A nanobody against an EthD domain protein

The target is an EthD domain-containing protein from the fungal order Helotiales, and the sequence used may be just one domain of it. The site spans a helical stretch, the loop after it and the strand that follows.

Target sequence: MTGIATIFYPADATFNLAHYRDKHMPLVLSLWKDIGLSHYFITEMDPECGYCMQVILLWDNIDHFREALESPSAETLMADVPNFSDKGPVILFGTQVGSSK

Starting nanobody, 123 residues: QVQLVESGGGLAQAGGSLRLSCAASGRTISRDAMAWFRQPPGKEREFVAAGTGSGGSTYYADSVKGRFTISRDNAKNTVYLQMNSLKPEDTAVYYCAALEGFRPTGGRVPLYWGQGTQVTVSS

Residues are numbered sequentially along each chain, not by an antibody scheme. All structures and all shifts in binding come from computation, and none has been checked by measurement. Each mutant is built on and compared with the baseline, the best design up to that point.

1. Gly106 in CDR3 only grazes target Ile91 and Phe93. Does Gly106 to Tyr improve binding, or is it a liability? It is predicted to be a serious liability. The new ring rests against target Phe93, but the loop may need glycine's flexibility or small size more than it needs that contact.

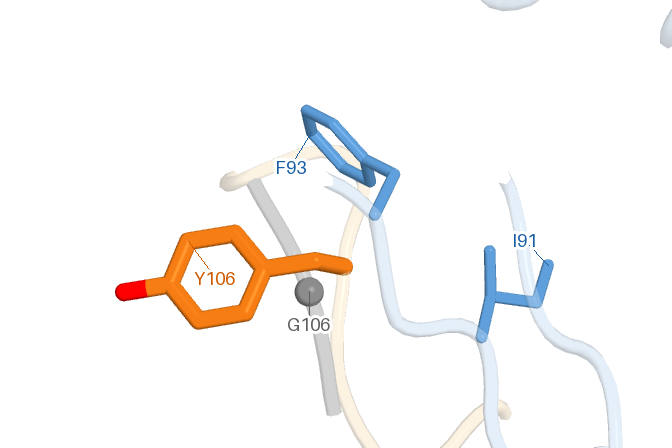
Gly106 to Tyr beside target Ile91 and Phe93, with the old side chain gray, the new one orange and target residues blue. Dashes in these pictures mark polar contacts in a single prediction; some don't hold up in repeat predictions, and the text doesn't count them.

2. In CDR3, Gly106 skims the target strand, Gly107 makes a backbone hydrogen bond with target Ile91, and Leu111 lies against target Asp86 and Lys87. Would Gly106 to Met, Gly107 to Trp and Leu111 to Lys be a step backward? Yes, predicted binding worsens sharply. No reliable bound arrangement emerges. Bulk in place of both glycines may disrupt the strand pairing, though no single change can be blamed.

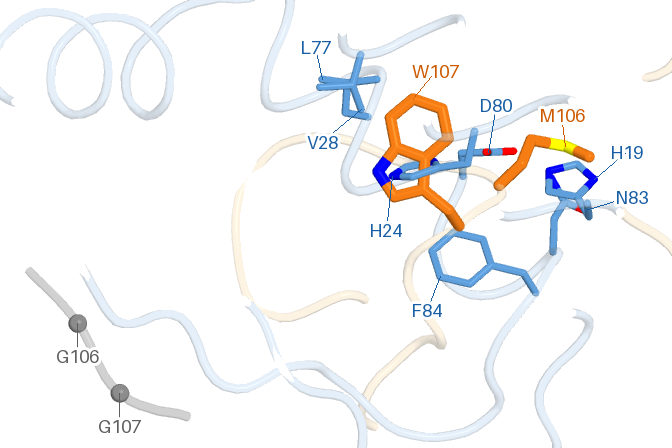
Gly107 to Trp and Gly106 to Met, overlaid on the baseline pose, with target residues including Leu77, Asp80, Asn83 and Phe84.

3. Ser57 in CDR2 has no lasting contact with the target. Would Ser57 to Thr tighten or loosen the grip? Tighten it, by prediction, and this mutant becomes the baseline. Thr57 hydrogen-bonds to target Thr76. Threonine keeps the hydroxyl and adds a methyl branch, which probably helps hold it facing its partner.

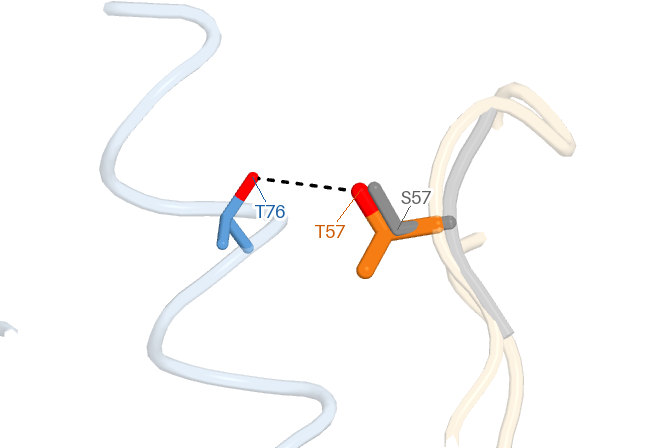
Ser57 to Thr beside target Thr76, with the old binder overlaid on the new pose.

4. Gly107 pairs backbone to backbone with target Ile91. Is Gly107 to Leu an asset or a liability? A major liability, as modelled. The backbone bond survives and the leucine meets target Leu92, but binder Phe102 loses its contact with target Met78. A side chain here seems to unsettle another part of CDR3.

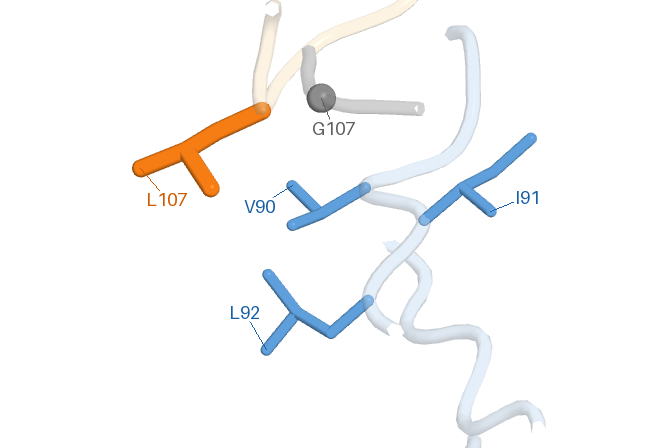
Gly107 to Leu beside target Val90, Ile91 and Leu92.

5. Arg31 in CDR1 just brushes target Met78. Would Arg31 to Ser set the binder back? Yes, binding is expected to worsen. Serine keeps the same faint touch, so the contacts do not explain the loss.

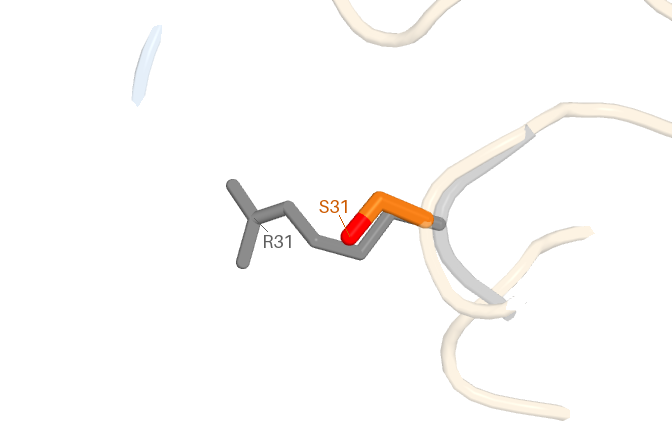
Arg31 to Ser, with no target residue near enough to draw.

6. Would Arg31 to Gln, a longer replacement for that arginine at the fringe of target Met78, tighten or loosen the grip? The prediction is that it loosens. Glutamine makes no persistent contact. Both replacements remove a positive charge, so arginine may offer long-range attraction to this acidic site, or may support its own loop.

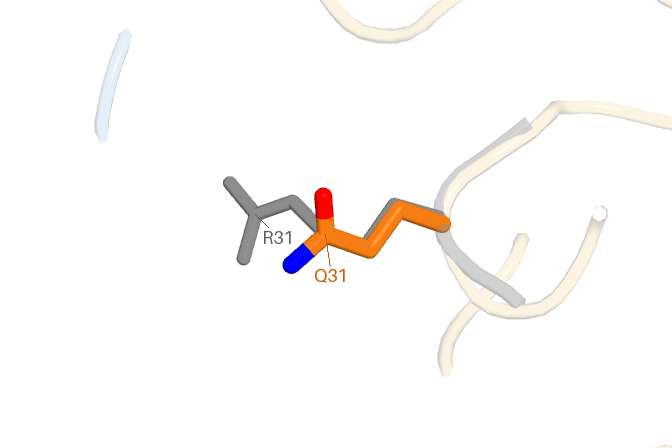
Arg31 to Gln, with no target residue within drawing distance.

7. Ala35 in CDR1 sits against target Pro82. Does Ala35 to Met help binding or hurt it? It is predicted to hurt. Methionine reaches target Ala79 as well as Pro82, binder Thr52 gains a hydrogen bond to target Glu75, and binder Phe102 meets target Ala74. These gains do not account for the result, but a long side chain may crowd a spot that alanine already fills.

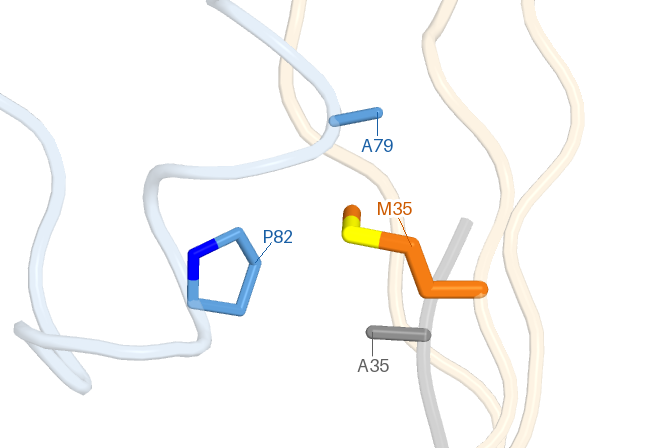
Ala35 to Met beside target Ala79 and Pro82.

8. Leu111 in CDR3 rests on Asp86 and Lys87 in the target loop. Would Leu111 to Met be a step backward? No, it is a large predicted step forward, and the baseline now carries Thr57 and Met111. Methionine touches the same residues, so the gain is not a matter of new partners. Its flexible, unbranched chain may fit the loop's backbone and side-chain carbons more closely.

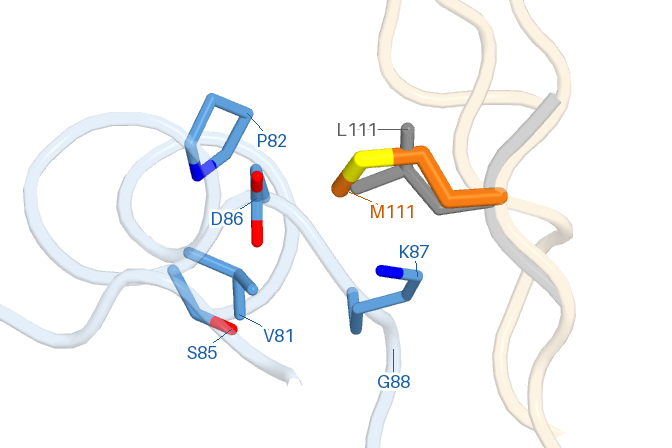
Leu111 to Met beside target Val81, Pro82 and Ser85 through Gly88.

9. Val109 in CDR3 shares a backbone hydrogen bond with target Pro89 and leans on Pro89 and Ile91. Would Val109 to Ser tighten or loosen the grip? Likely neither, the prediction says, and the baseline keeps valine. Serine retains the backbone bond but gives up the packing, while binder Phe102 picks up target Pro89. The ring may be making up for the smaller side chain.

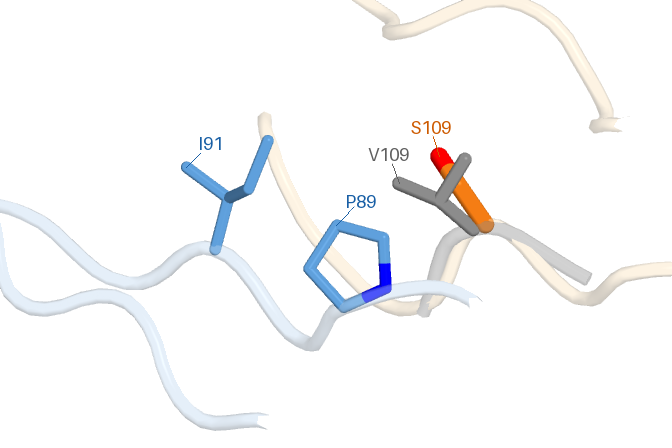
Val109 to Ser beside target Pro89 and Ile91.

10. Gly51 in CDR2 makes only glancing contact with target Ala79. Does Gly51 to Pro improve binding, or is it a liability? It is a severe liability in the model. Proline is just as marginal a contact, but binder Ala33 loses target Ala79, Thr52 stops packing against target Glu75, and Ser54 loses a hydrogen bond to it. Proline's rigid backbone probably reshapes CDR2.

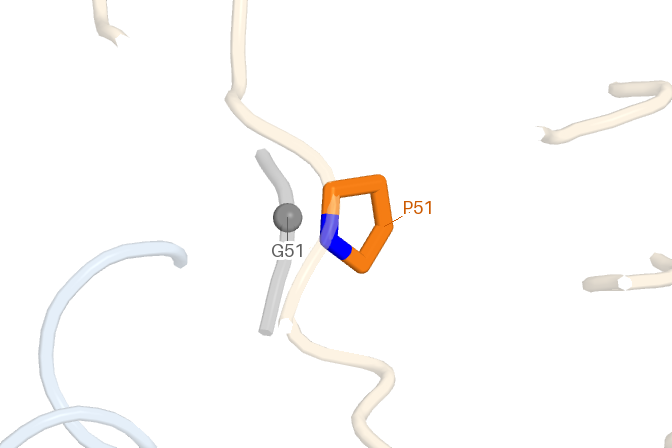
Gly51 to Pro, with the old binder overlaid on the new pose and no target residue near enough to draw.

11. In CDR3, Leu99 covers target Met78 and Val81, Val109 holds target Pro89 and Ile91, and Met111 meets target Asp86 and Lys87. Would Leu99 to Phe, Val109 to Gln and Met111 to Thr be a step backward? Yes, a long one, by prediction. The mutant has no dependable docked position. Altering the size or polarity of these nonpolar residues together may spoil the fit, but their shares cannot be separated.

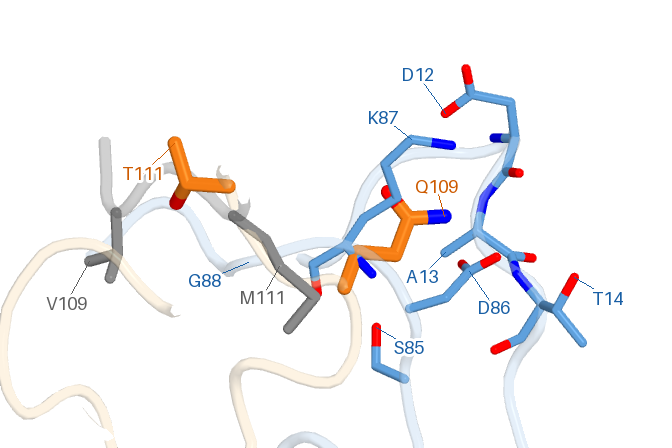
Met111 to Thr and Val109 to Gln, overlaid on the baseline pose, with target Asp12 through Thr14 and Ser85 through Gly88.

12. Thr57 hydrogen-bonds to target Thr76, while Gly106 skims target Ile91 and Phe93, and Arg108 skims target Pro89 and Val90. Would Thr57 to His, Gly106 to Leu and Arg108 to Asn tighten or loosen the grip? Loosen it, as computed. His57 touches target Thr76 without the bond, Leu106 meets target Phe93, and Asn108 stays peripheral. Binder Ala33 loses target Met78, and binder Pro104 loses target Glu70. The missing bond and the replaced glycine are both plausible causes.

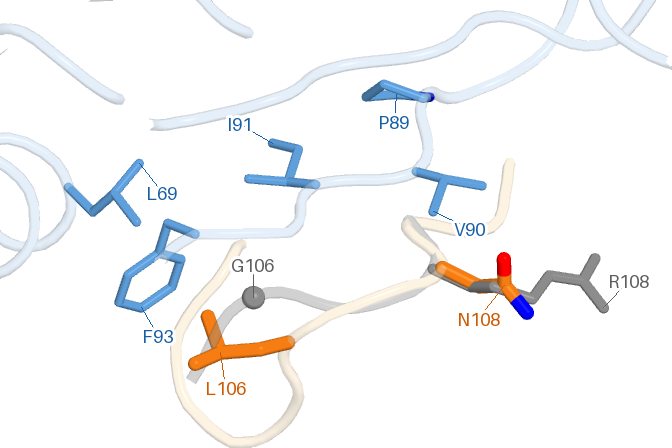
Gly106 to Leu and Arg108 to Asn beside target Leu69, Pro89, Val90, Ile91 and Phe93.

13. In CDR1, Asp32 grazes target Met78 and Ala33 nestles against Met78 and Ala79, while Pro104 in CDR3 rests on target Glu70. Do Asp32 to Phe, Ala33 to Phe and Pro104 to Ile improve binding, or are they a liability? Together they are a heavy predicted liability. Phe32 finds no stable partner, Phe33 extends to target Glu75, and Ile104 keeps target Glu70. Binder Ser54 loses its backbone hydrogen bond to Glu75, so crowding by Phe33 is one possible explanation.

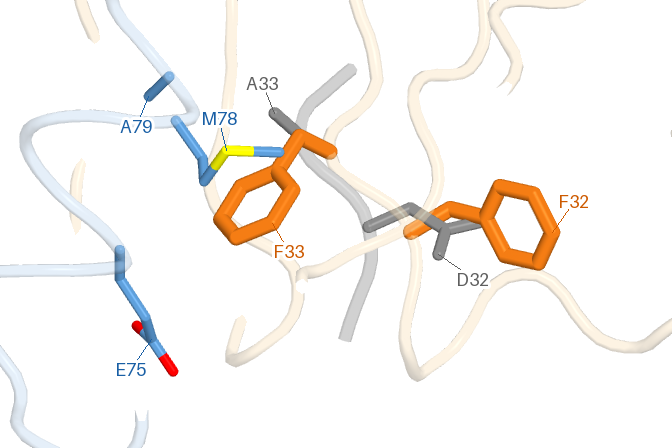
Ala33 to Phe and Asp32 to Phe, with target Glu75, Met78 and Ala79.

14. Thr52 in CDR2 lies against target Glu75. In CDR3, Phe102 contacts target Leu69, Met78 and Ile91, and Val109 contacts target Pro89 and Ile91. Would Thr52 to Ser, Phe102 to Trp and Val109 to Ser be a step backward? No, a predicted step forward, and all three join the baseline. Ser52 keeps target Glu75, and Ser109 keeps its backbone bond and packing with target Pro89 but lets go of Ile91. Trp102 adds target Leu77 and Val81 to the old ring's partners. Fuller coverage of this hydrophobic patch is a likely reason, especially as Ser109 alone was neutral, but the tryptophan is never tested by itself.

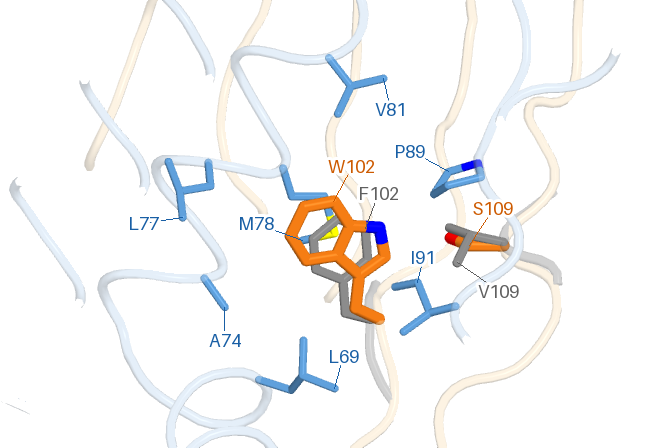
Phe102 to Trp and Val109 to Ser among target Leu69, Ala74, Leu77, Met78, Val81, Pro89 and Ile91.

15. Ala33 touches target Met78, Ser52 touches target Glu75, and Thr105 in CDR3 just reaches target Phe93. Would Ala33 to Pro, Ser52 to Gly and Thr105 to Ala tighten or loosen the grip? They are expected to loosen it. Pro33 adds target Ala79 and binder Gly53 gains a backbone bond to target Glu75, but Gly52 only brushes the helix and Ala105 has no regular contact. Binder Trp102 also loses target Val81, suggesting a poorer seat on the hydrophobic patch.

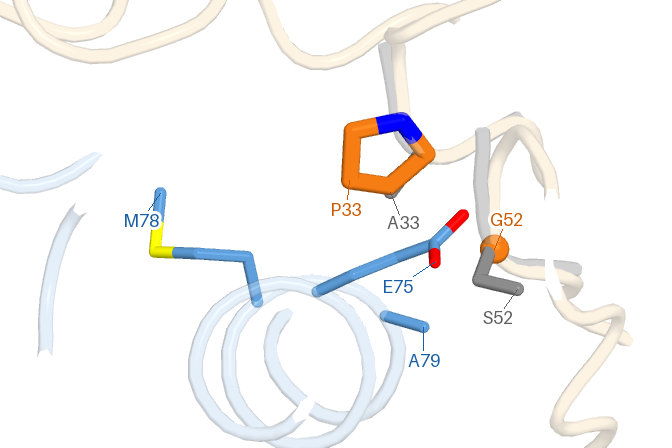
Ala33 to Pro and Ser52 to Gly beside target Glu75, Met78 and Ala79.

16. In CDR2, Gly53 grazes target Glu75 and Ser54 hydrogen-bonds to it, while Gly101 in CDR3 grazes target Met78. Do Gly53 to Asn, Ser54 to Ala and Gly101 to Ser help or hurt? Neither; the set is predicted to be about neutral and is not kept. Asn53 stays marginal, Ala54 loses the bonds, and Ser101 settles against target Met78. Either those bonds are worth little, as is common where water competes, or the other changes offset their loss.

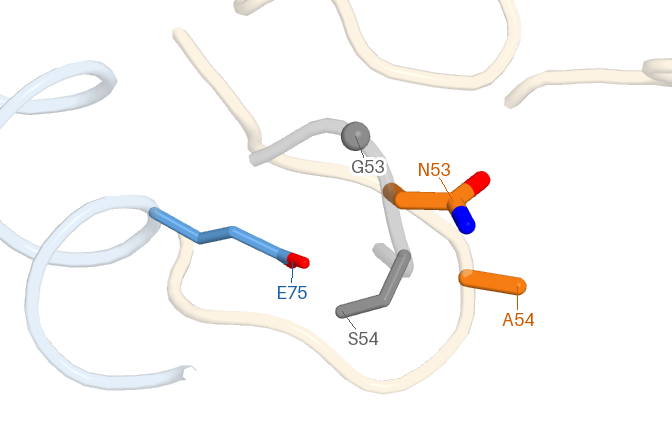
Ser54 to Ala and Gly53 to Asn beside target Glu75.

17. Ser54 bonds to target Glu75, Leu99 presses on target Met78 and Val81, and Gly106 skims target Ile91 and Phe93. Would Ser54 to Lys, Leu99 to Met and Gly106 to Val set the binder back? Yes, modelled binding worsens greatly. Lys54 keeps a backbone bond and packs against target Glu75, Met99 also reaches target Gly88, and Val106 has no firm contact. In the framework, Phe37 gains contact with target Asp86 while Trp113 loses its bond to that residue's backbone. Replacing Gly106 is a suspect, since that alone was costly with tyrosine, but the other changes may contribute.

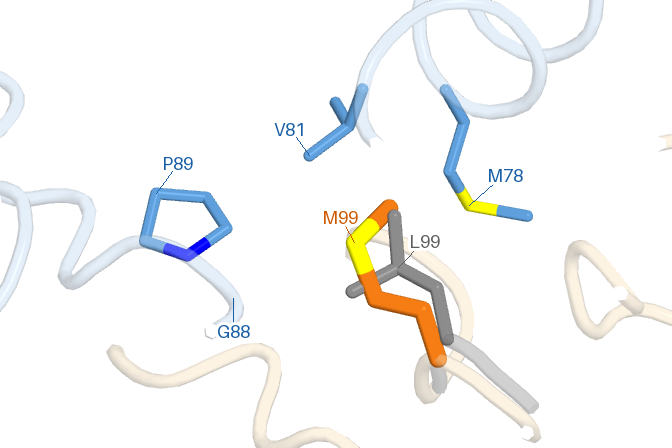
Leu99 to Met beside target Met78, Val81, Gly88 and Pro89.

18. Arg108 in CDR3 makes only light contact with target Pro89 and Val90. Would Arg108 to Thr tighten or loosen the grip? Probably neither, as computed, so arginine stays. Threonine touches the same residues just as lightly, suggesting that this side chain contributes little.

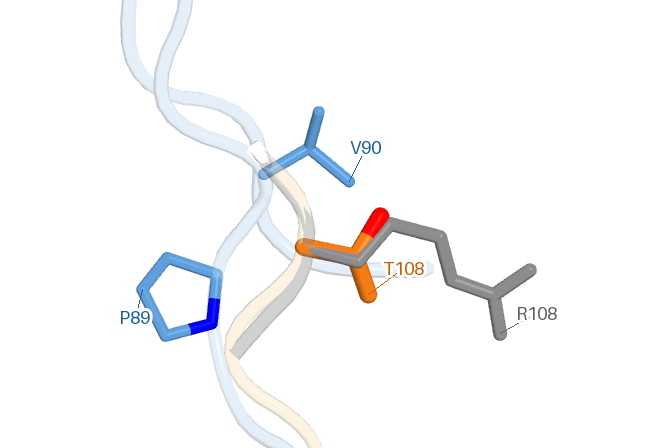
Arg108 to Thr beside target Pro89 and Val90.

19. Tyr59 in CDR2 hydrogen-bonds to the backbone of target Thr76 and lies across target Ala79 and Asp80. Does Tyr59 to Asp improve binding, or is it a liability? It is a large predicted liability, leaving no trustworthy bound pose. Aspartate lacks the ring and its reach, and would put a negative charge near target Asp80, all of which probably counts against it.

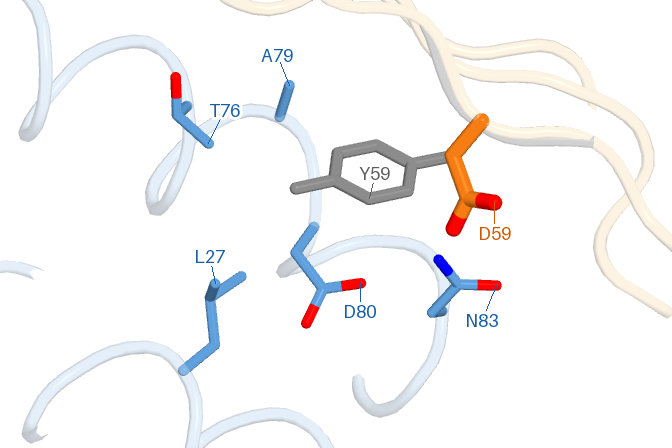
Tyr59 to Asp, overlaid on the baseline pose, with target Leu27, Thr76, Ala79, Asp80 and Asn83.

The best design overall is mutant 14, which carries Thr52 to Ser, Ser57 to Thr, Phe102 to Trp, Val109 to Ser and Leu111 to Met. It is predicted to bind far better than the starting nanobody, with a confidently modelled interface.

Final sequence: QVQLVESGGGLAQAGGSLRLSCAASGRTISRDAMAWFRQPPGKEREFVAAGSGSGGTTYYADSVKGRFTISRDNAKNTVYLQMNSLKPEDTAVYYCAALEGWRPTGGRSPMYWGQGTQVTVSS

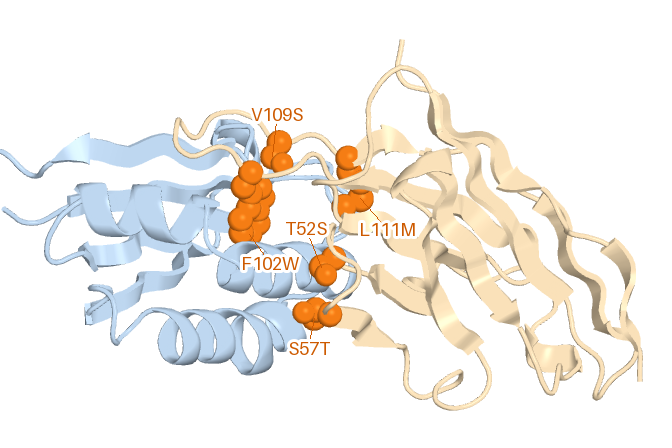
The whole final complex, with the target pale blue, the binder pale orange and side chains that differ from the start as orange spheres.

For this target, the predictions favor hydrophobic coverage of the patch around Met78 and Val81, supplied by a large aromatic at binder position 102 and by Leu99. Against target Asp86 and Lys87, they favor flexible methionine at binder position 111. Framework Trp113 and Arg45 also hold target Asp86 in the final model, the arginine through a salt bridge, while framework Phe37 and Phe47 cover target Pro82.

Along the target helix, the predictions favor binder Thr57 and Tyr59 bonding to target Thr76, with small residues at binder positions 33 and 35. Along the target strand, they favor backbone pairing through binder positions 107 and 109, with glycine at 106 and 107. Threonine is tolerated at binder position 108 and serine at 109.

They weigh against bulk at those two glycines, proline at binder position 51, aspartate at 59, and trading binder Arg31 for serine or glutamine. Several mutants gain contacts and still lose predicted affinity, so a larger side chain seems useful only where the loops can take it without giving up their existing fit.